# Substitutions in a minibinder against a YceI-like protein

The target was a lipid/polyisoprenoid-binding YceI-like domain-containing protein from an unclassified Gilvibacter.

Target sequence: MSVFAQIEHELSFTIKNFGVNVDGSFGASKVMGTLDLNNPQQTKLEATVDVKTIDTGNSTRDEHLKEAEYFDAVNFPEIRFRSIALAVVGLNNYQLSGILTIKGSSQEVAIPLELETDGSQYLKGELSINRLDFGVGGRSLILSKTVVISLRLEVPKS

Starting binder sequence: SEEEEEIEKEIRKSLKELIPPTKEALKNPSKLEQARKKIAYYFSTVKEVGGDVEKYKKEFLKAVQ

This is the structural model for those sequences.
Amino acid sequence: MSVFAQIEHELSFTIKNFGVNVDGSFGASKVMGTLDLNNPQQTKLEATVDVKTIDTGNSTRDEHLKEAEYFDAVNFPEIRFRSIALAVVGLNNYQLSGILTIKGSSQEVAIPLELETDGSQYLKGELSINRLDFGVGGRSLILSKTVVISLRLEVPKS
Amino acid sequence: SEEEEEIEKEIRKSLKELIPPTKEALKNPSKLEQARKKIAYYFSTVKEVGGDVEKYKKEFLKAVQ
């Protein structure tokens, strides 16, 4: 029987500024739910990210990203993900589908995940999104449209 | 190098696009705060990627006058 728990995770993203990769993270994020690779059909994951904790290593950019044109952190303080399904697509390969909500706009996404074992079991993957699909900024003079999100979820022991 | 040329191209493209809204903001004080924030972000990013901030500031100031 799968147990509802807080899921240990790593979450980061990469965007380009003038074509140069910039890594970013959020200081506060939480993943809750059930994740049991023996019962992937029981998977139910919810994630929240606190927008005001964004850290791209440049305080001027971080302030800019929280403004109304971009994340609008005052009105939309959280980014949310809610799972739909975890499908087995190969021996060590899964696909996590769900709804990603940024700035009040929701989009269905599919995240390819690979099972890795390093003492514990982890699901690791990347998701590419177009920030304009969520209304996060318009065409930018500096900031790329594509955001590559990287995640690593620790599979709870049963 | 090719990477430095691409960065320079992006810097110049963005500078050209920054000029008209800045000129408008100089004529319309209600737009000044937004313009200042965009200018600050632009030059902070130029510095971060190793661009010549002083050169582009001179070009920018000349163009918006």

All structures and effects on binding were computed, not determined by experiment.

## E10D and K13L

With E10D and K13L, the predicted hold of the binder on the target tightened. The starting design had no reliable binding mode. In the mutant, Asp10 of the binder's first helix lay against Phe18 in a target loop, and Leu13 grazed the target's Leu141. A shorter acid and a nonpolar replacement for lysine may have suited these hydrophobic residues, though neither was tested alone. This mutant became the parent sequence.

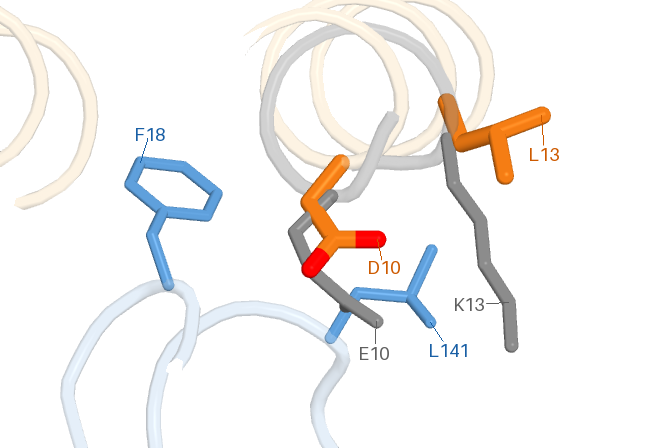
E10D and K13L near target Phe18 and Leu141, with old side chains in gray, new ones in orange and target residues in blue. In every panel, a dashed line is a polar contact in that particular model; the text goes by what most predictions agree on, which may be fewer bonds.

## L13F and E17H

When introduced together, L13F and E17H were predicted to impair binding. In the parent, the binder's Glu17 had rested against target Leu141, which Leu13 only brushed. With rings at both positions, the binder could not be placed reliably, perhaps because this edge of the interface accommodated them poorly. The parent was retained.

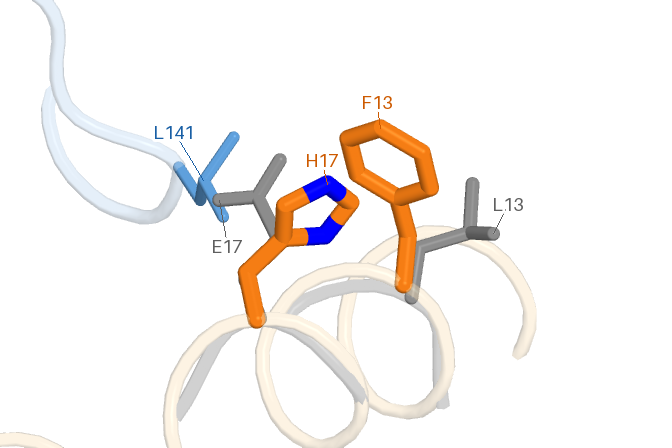
L13F and E17H beside target Leu141.

## S14G and V46L

Relative to the parent sequence, S14G and V46L gave a poorer predicted binder. Ser14 in the first helix had lain against target Phe18, and Val46 in the second had just reached it. The mutant had no dependable binding mode and was dropped. Glycine removes a side chain and tends to destabilize helices, while leucine changes the branching; either could have disturbed the fit around the ring.

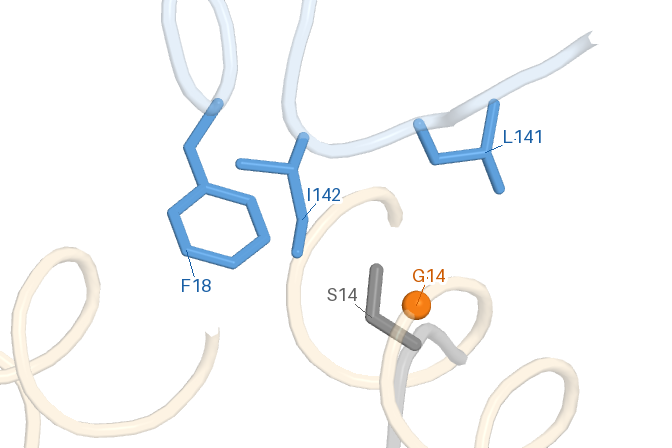
S14G with target Phe18, Leu141 and Ile142.

## I7T

With I7T, the modelled hold on the target was essentially unchanged. The binder's Ile7 had contacted Val20 on a target strand, whereas Thr7 formed a hydrogen bond to the backbone of target Phe18, and binder Leu13 settled against target Leu141. The new interactions apparently just offset the lost nonpolar contact, and the substitution was not kept.

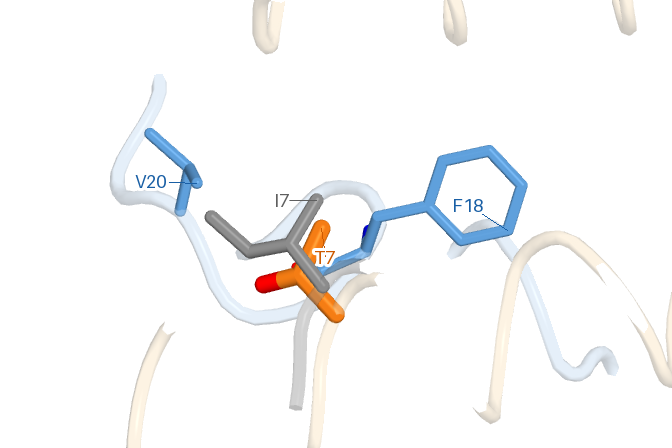
I7T near target Phe18 and Val20.

## A40K and V46I

Introducing A40K and V46I into the second helix improved predicted binding. Ala40 and Val46 had only skimmed the target's Thr60 and Phe18, respectively, and the longer Lys40 and Ile46 made fuller contact with them. The binder's Thr45 and Glu48 also gained hydrogen bonds to target Asn17, the former involving backbone. Meanwhile, binder Ile7, Glu17 and Lys37 drew back from target Val20, Leu141 and Glu67, respectively. The benefit may have come from better seating of the second helix, but could not be assigned to one substitution. Both were carried forward.

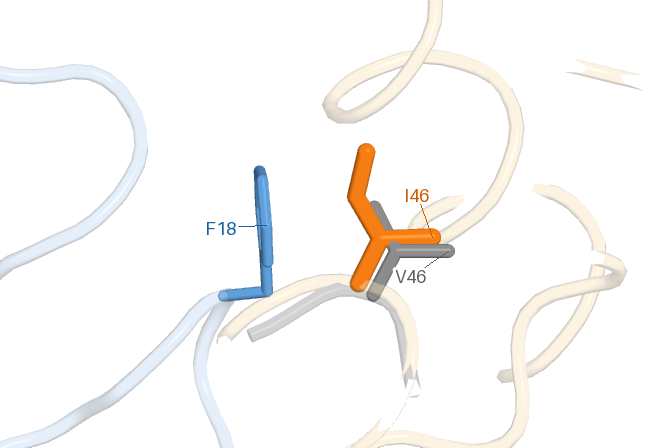
V46I beside target Phe18.

## E17A and E48D

Compared with the new parent, E17A and E48D gave a far poorer predicted binder, with no reliable placement. The binder's Glu17 had been only marginally in contact with target Leu141, but Glu48 had formed a hydrogen bond with target Asn17 and a salt bridge with target Arg61. Aspartate keeps the charge but is one methylene shorter and may not have reached both partners, although E17A could also have contributed. Neither was kept.

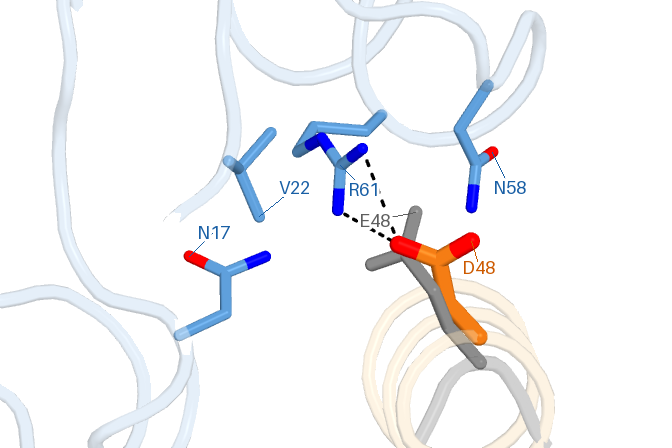
E48D among target Asn17, Val22, Asn58 and Arg61.

## T45M

With T45M, the computed hold on the target tightened greatly. Thr45, in the second helix, had contacted the target's Asn17, Phe18 and Ile142. Met45 preserved these contacts and the backbone hydrogen bond to Asn17, and also reached target Arg61. Its long, flexible, nonpolar side chain probably filled the space between these residues better, and methionine also favors a helix more than threonine does. Binder Ser44 gained a hydrogen bond to target Asn58, while Lys40 lost its contact with target Thr60. This mutant became the parent sequence.

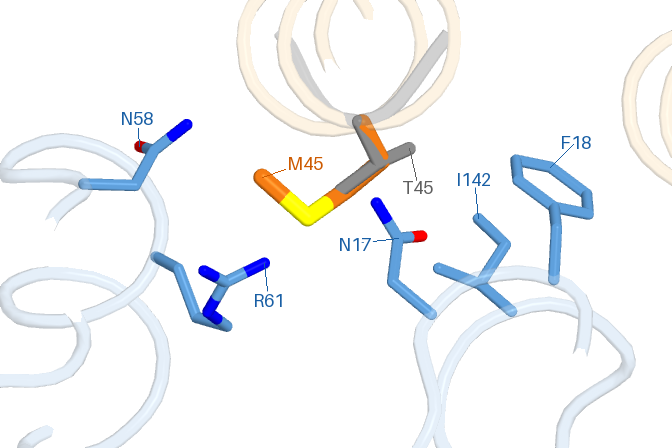
T45M among target Asn17, Phe18, Asn58, Arg61 and Ile142.

## S14A

When introduced into this parent, S14A severely impaired predicted binding and left the binding mode uncertain. The binder's Ser14 had nestled against target Phe18, Leu141 and Ile142. Alanine lacks only the hydroxyl and would ordinarily suit such neighbors, so the contacts did not explain the size of the loss. Serine was retained.

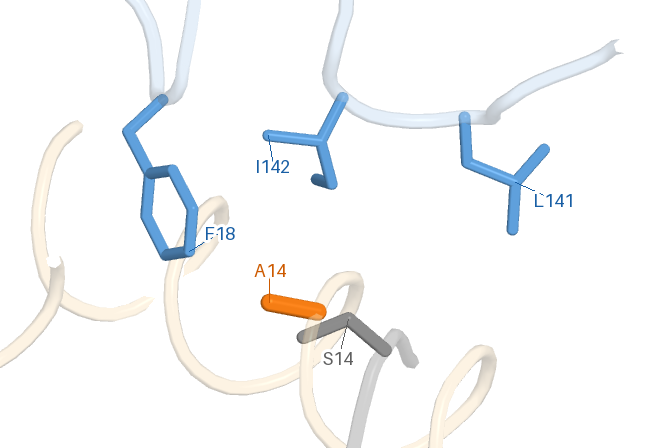
S14A with target Phe18, Leu141 and Ile142.

## S14W and S44T

Relative to the parent sequence, S14W and S44T made a much poorer predicted binder, which could not be positioned with confidence. Tryptophan was probably too large for the space Ser14 had occupied among three target side chains. Binder Ser44 had hydrogen-bonded to target Asn58 and touched Thr60; threonine keeps the hydroxyl, but its methyl group might have disturbed that geometry. Both were discarded.

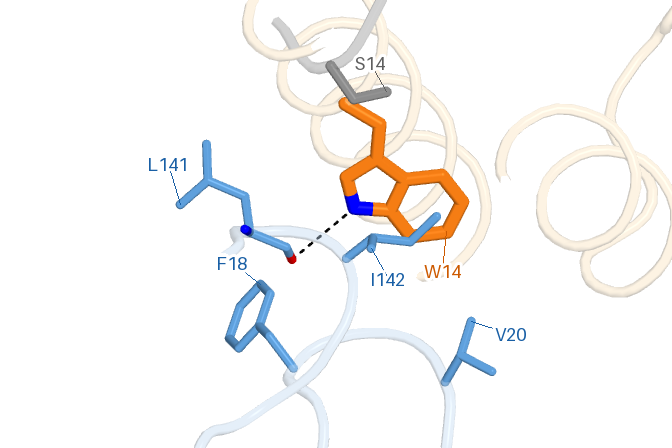
S14W with target Phe18, Val20, Leu141 and Ile142.

## I11S and L13K

With I11S and L13K, the predicted hold loosened sharply, and no dependable complex emerged. The binder's Ile11 had lain against target Phe18, and Leu13 had grazed target Leu141. Making both positions polar presumably deprived these hydrophobic residues of suitable partners. The parent was kept.

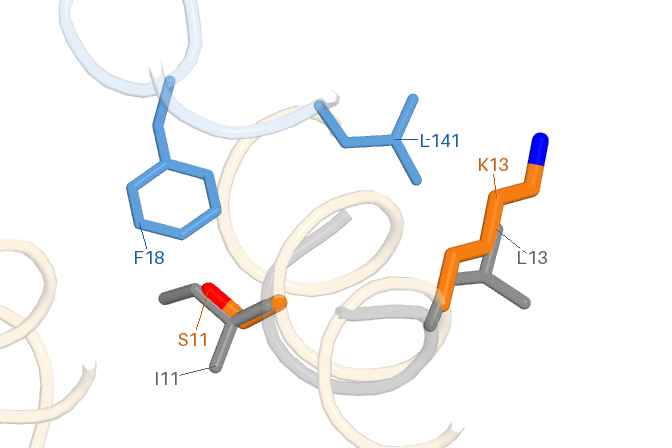
I11S and L13K near target Phe18 and Leu141.

## E17N and E48A

Together, E17N and E48A were predicted to impair binding greatly, leaving the binder without a settled position. Alanine at binder position 48 could supply neither the hydrogen bond to target Asn17 nor the salt bridge to Arg61. This seemed a likelier cause than altering the binder's slight contact with target Leu141 at position 17, though the two were not separated. Neither was adopted.

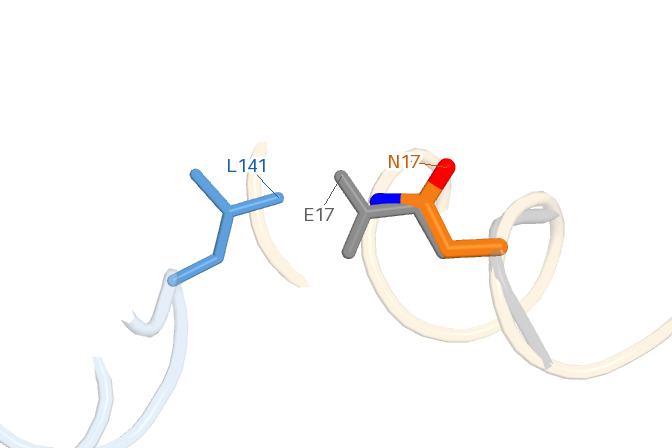
E17N beside target Leu141, with the mutant laid onto the parent's pose.

## E17Q and V49T

Against the parent sequence, E17Q and V49T yielded a far weaker predicted binder with no reliable placement. Binder Val49, in the second helix, had contacted target Asn17, Phe18 and Val20. Threonine has a similar shape but would bring a hydroxyl into this largely nonpolar contact. That may have mattered more than neutralizing the peripheral binder Glu17, but neither change was isolated. The parent was retained.

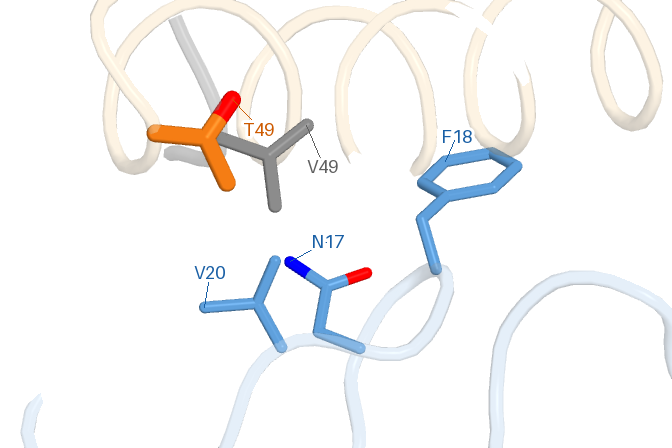
V49T with target Asn17, Phe18 and Val20, the mutant being laid onto the parent's pose.

## E3D

With E3D, the modelled hold on the target stayed about the same. Neither Glu3 nor Asp3, near the start of the first helix, made a persistent contact with the target, which probably explained why side-chain length mattered little. The substitution was not carried forward.

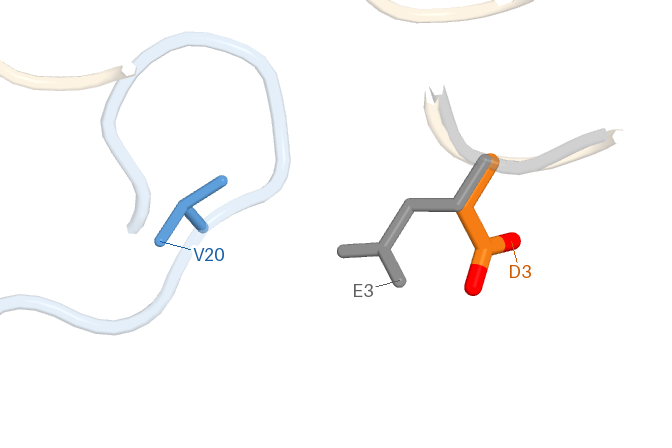
E3D shown with target Val20.

## E48L

Introduced alone, E48L strongly impaired predicted binding, and the binding mode became uncertain. Leucine has substantial bulk but cannot replace the bonds from binder Glu48 to target Asn17 and Arg61. Taken with the aspartate and alanine mutants, this suggested a need for both the carboxylate and the reach of glutamate, which was retained.

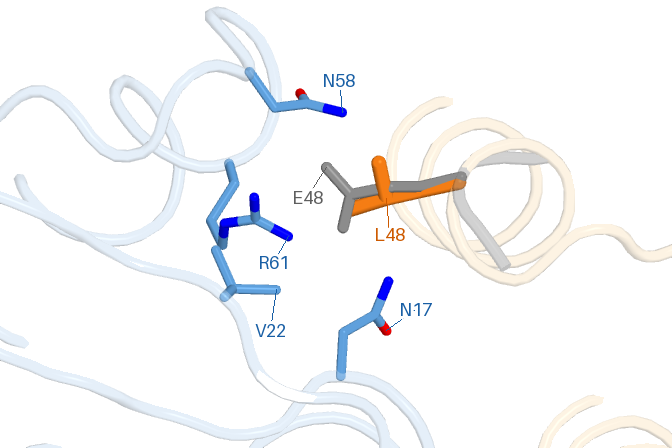
E48L among target Asn17, Val22, Asn58 and Arg61, with the mutant laid onto the parent's pose.

## D10S and I11L

Relative to the parent sequence, D10S and I11L made a poorer predicted binder. Both positions still contacted target Phe18, and binder Glu17 even gained fuller contact with target Leu141. The contacts therefore did not account for the decline, and the pair was not kept.

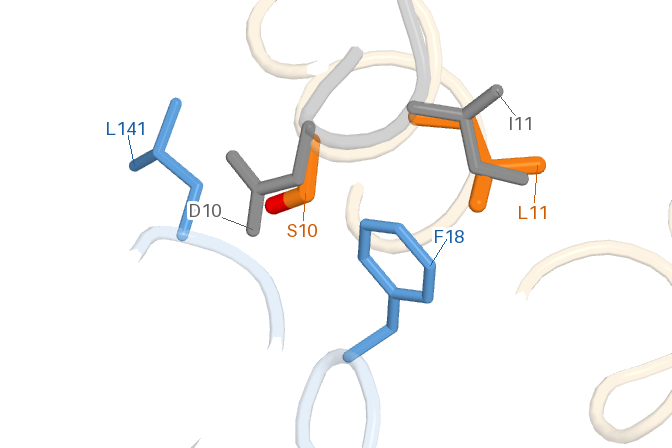
D10S and I11L near target Phe18 and Leu141.

## I7W and E17K

With I7W and E17K, the computed hold loosened. Binder Ile7 had brushed target Phe18 and Val20, but the larger Trp7 brushed only Phe18. Binder Lys17 lost the light contact that glutamate had made with target Leu141, which now met binder Asp10 instead of Ser14. The first helix thus seemed to sit less favorably, and the parent was retained.

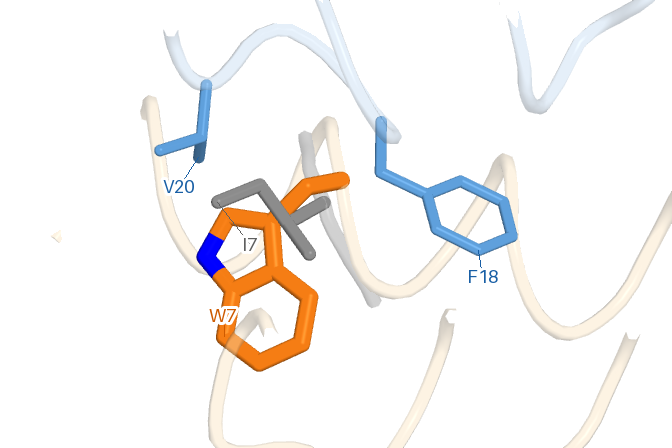
I7W near target Phe18 and Val20.

## D10I and V49A

In combination, D10I and V49A greatly impaired predicted binding, and the binder shifted on the target. Ile10 added target Ile142 to the Phe18 contact that Asp10 had made, but Ala49 kept only Phe18, losing target Asn17 and Val20. Binder Lys16 now touched target Leu141, and binder Glu17 hydrogen-bonded to target Ser140. However, binder Ser14, Tyr41 and Ser44 lost their respective interactions with target Leu141, Ile142 and Asn58. The new contacts apparently could not compensate, and neither substitution was kept.

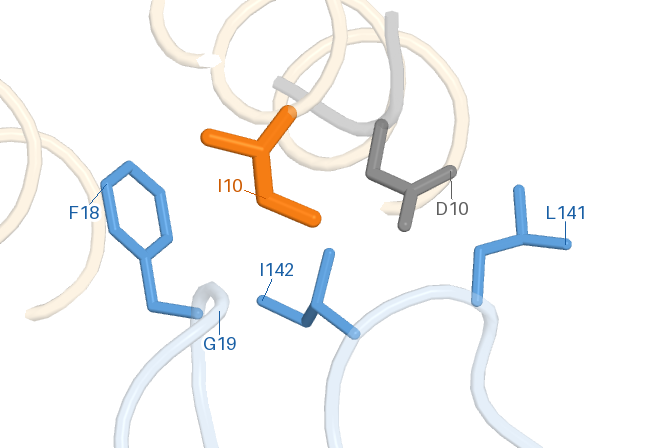
D10I with target Phe18, Gly19, Leu141 and Ile142.

## What the predictions favored

The best design carried E10D, K13L, A40K, V46I and T45M. It had a confidently modelled interface and was predicted to bind far better than the starting design.

Final binder sequence: SEEEEEIEKDIRLSLKELIPPTKEALKNPSKLEQARKKIKYYFSMIKEVGGDVEKYKKEFLKAVQ

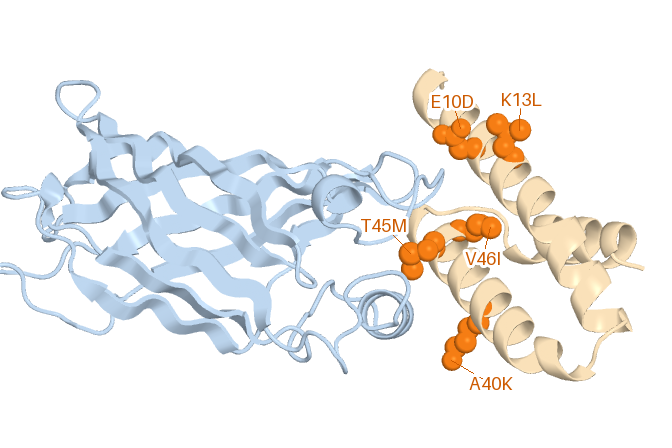
The whole final complex, with the target in pale blue, the binder in pale orange and side chains that differ from the start as orange spheres.

The predictions favored surrounding target Phe18 with both binder helices, using Asp10, Ile11 and Ser14 from the first and Met45, Ile46 and Val49 from the second. Position 45 was best served by a long, flexible nonpolar side chain and position 14 by serine, for which even alanine did not suffice. Branched nonpolar residues appeared to suit positions 11, 46 and 49, although these were changed only in pairs. Binder Tyr41 and Tyr42, which were never varied, covered target Ile142, and Tyr41 also met Thr60, Arg61 and His64 on a target helix.

Among polar contacts, the predictions most clearly favored glutamate at binder position 48, linking target Asn17 and Arg61. The final model also paired binder Ser44 with target Asn58 and binder Lys37 with target Glu67. Positions 3 and 7 each tolerated a modest change. The predictions disfavored replacing Ser14 or Glu48, as well as mutants that put smaller or polar residues at positions 11 or 49.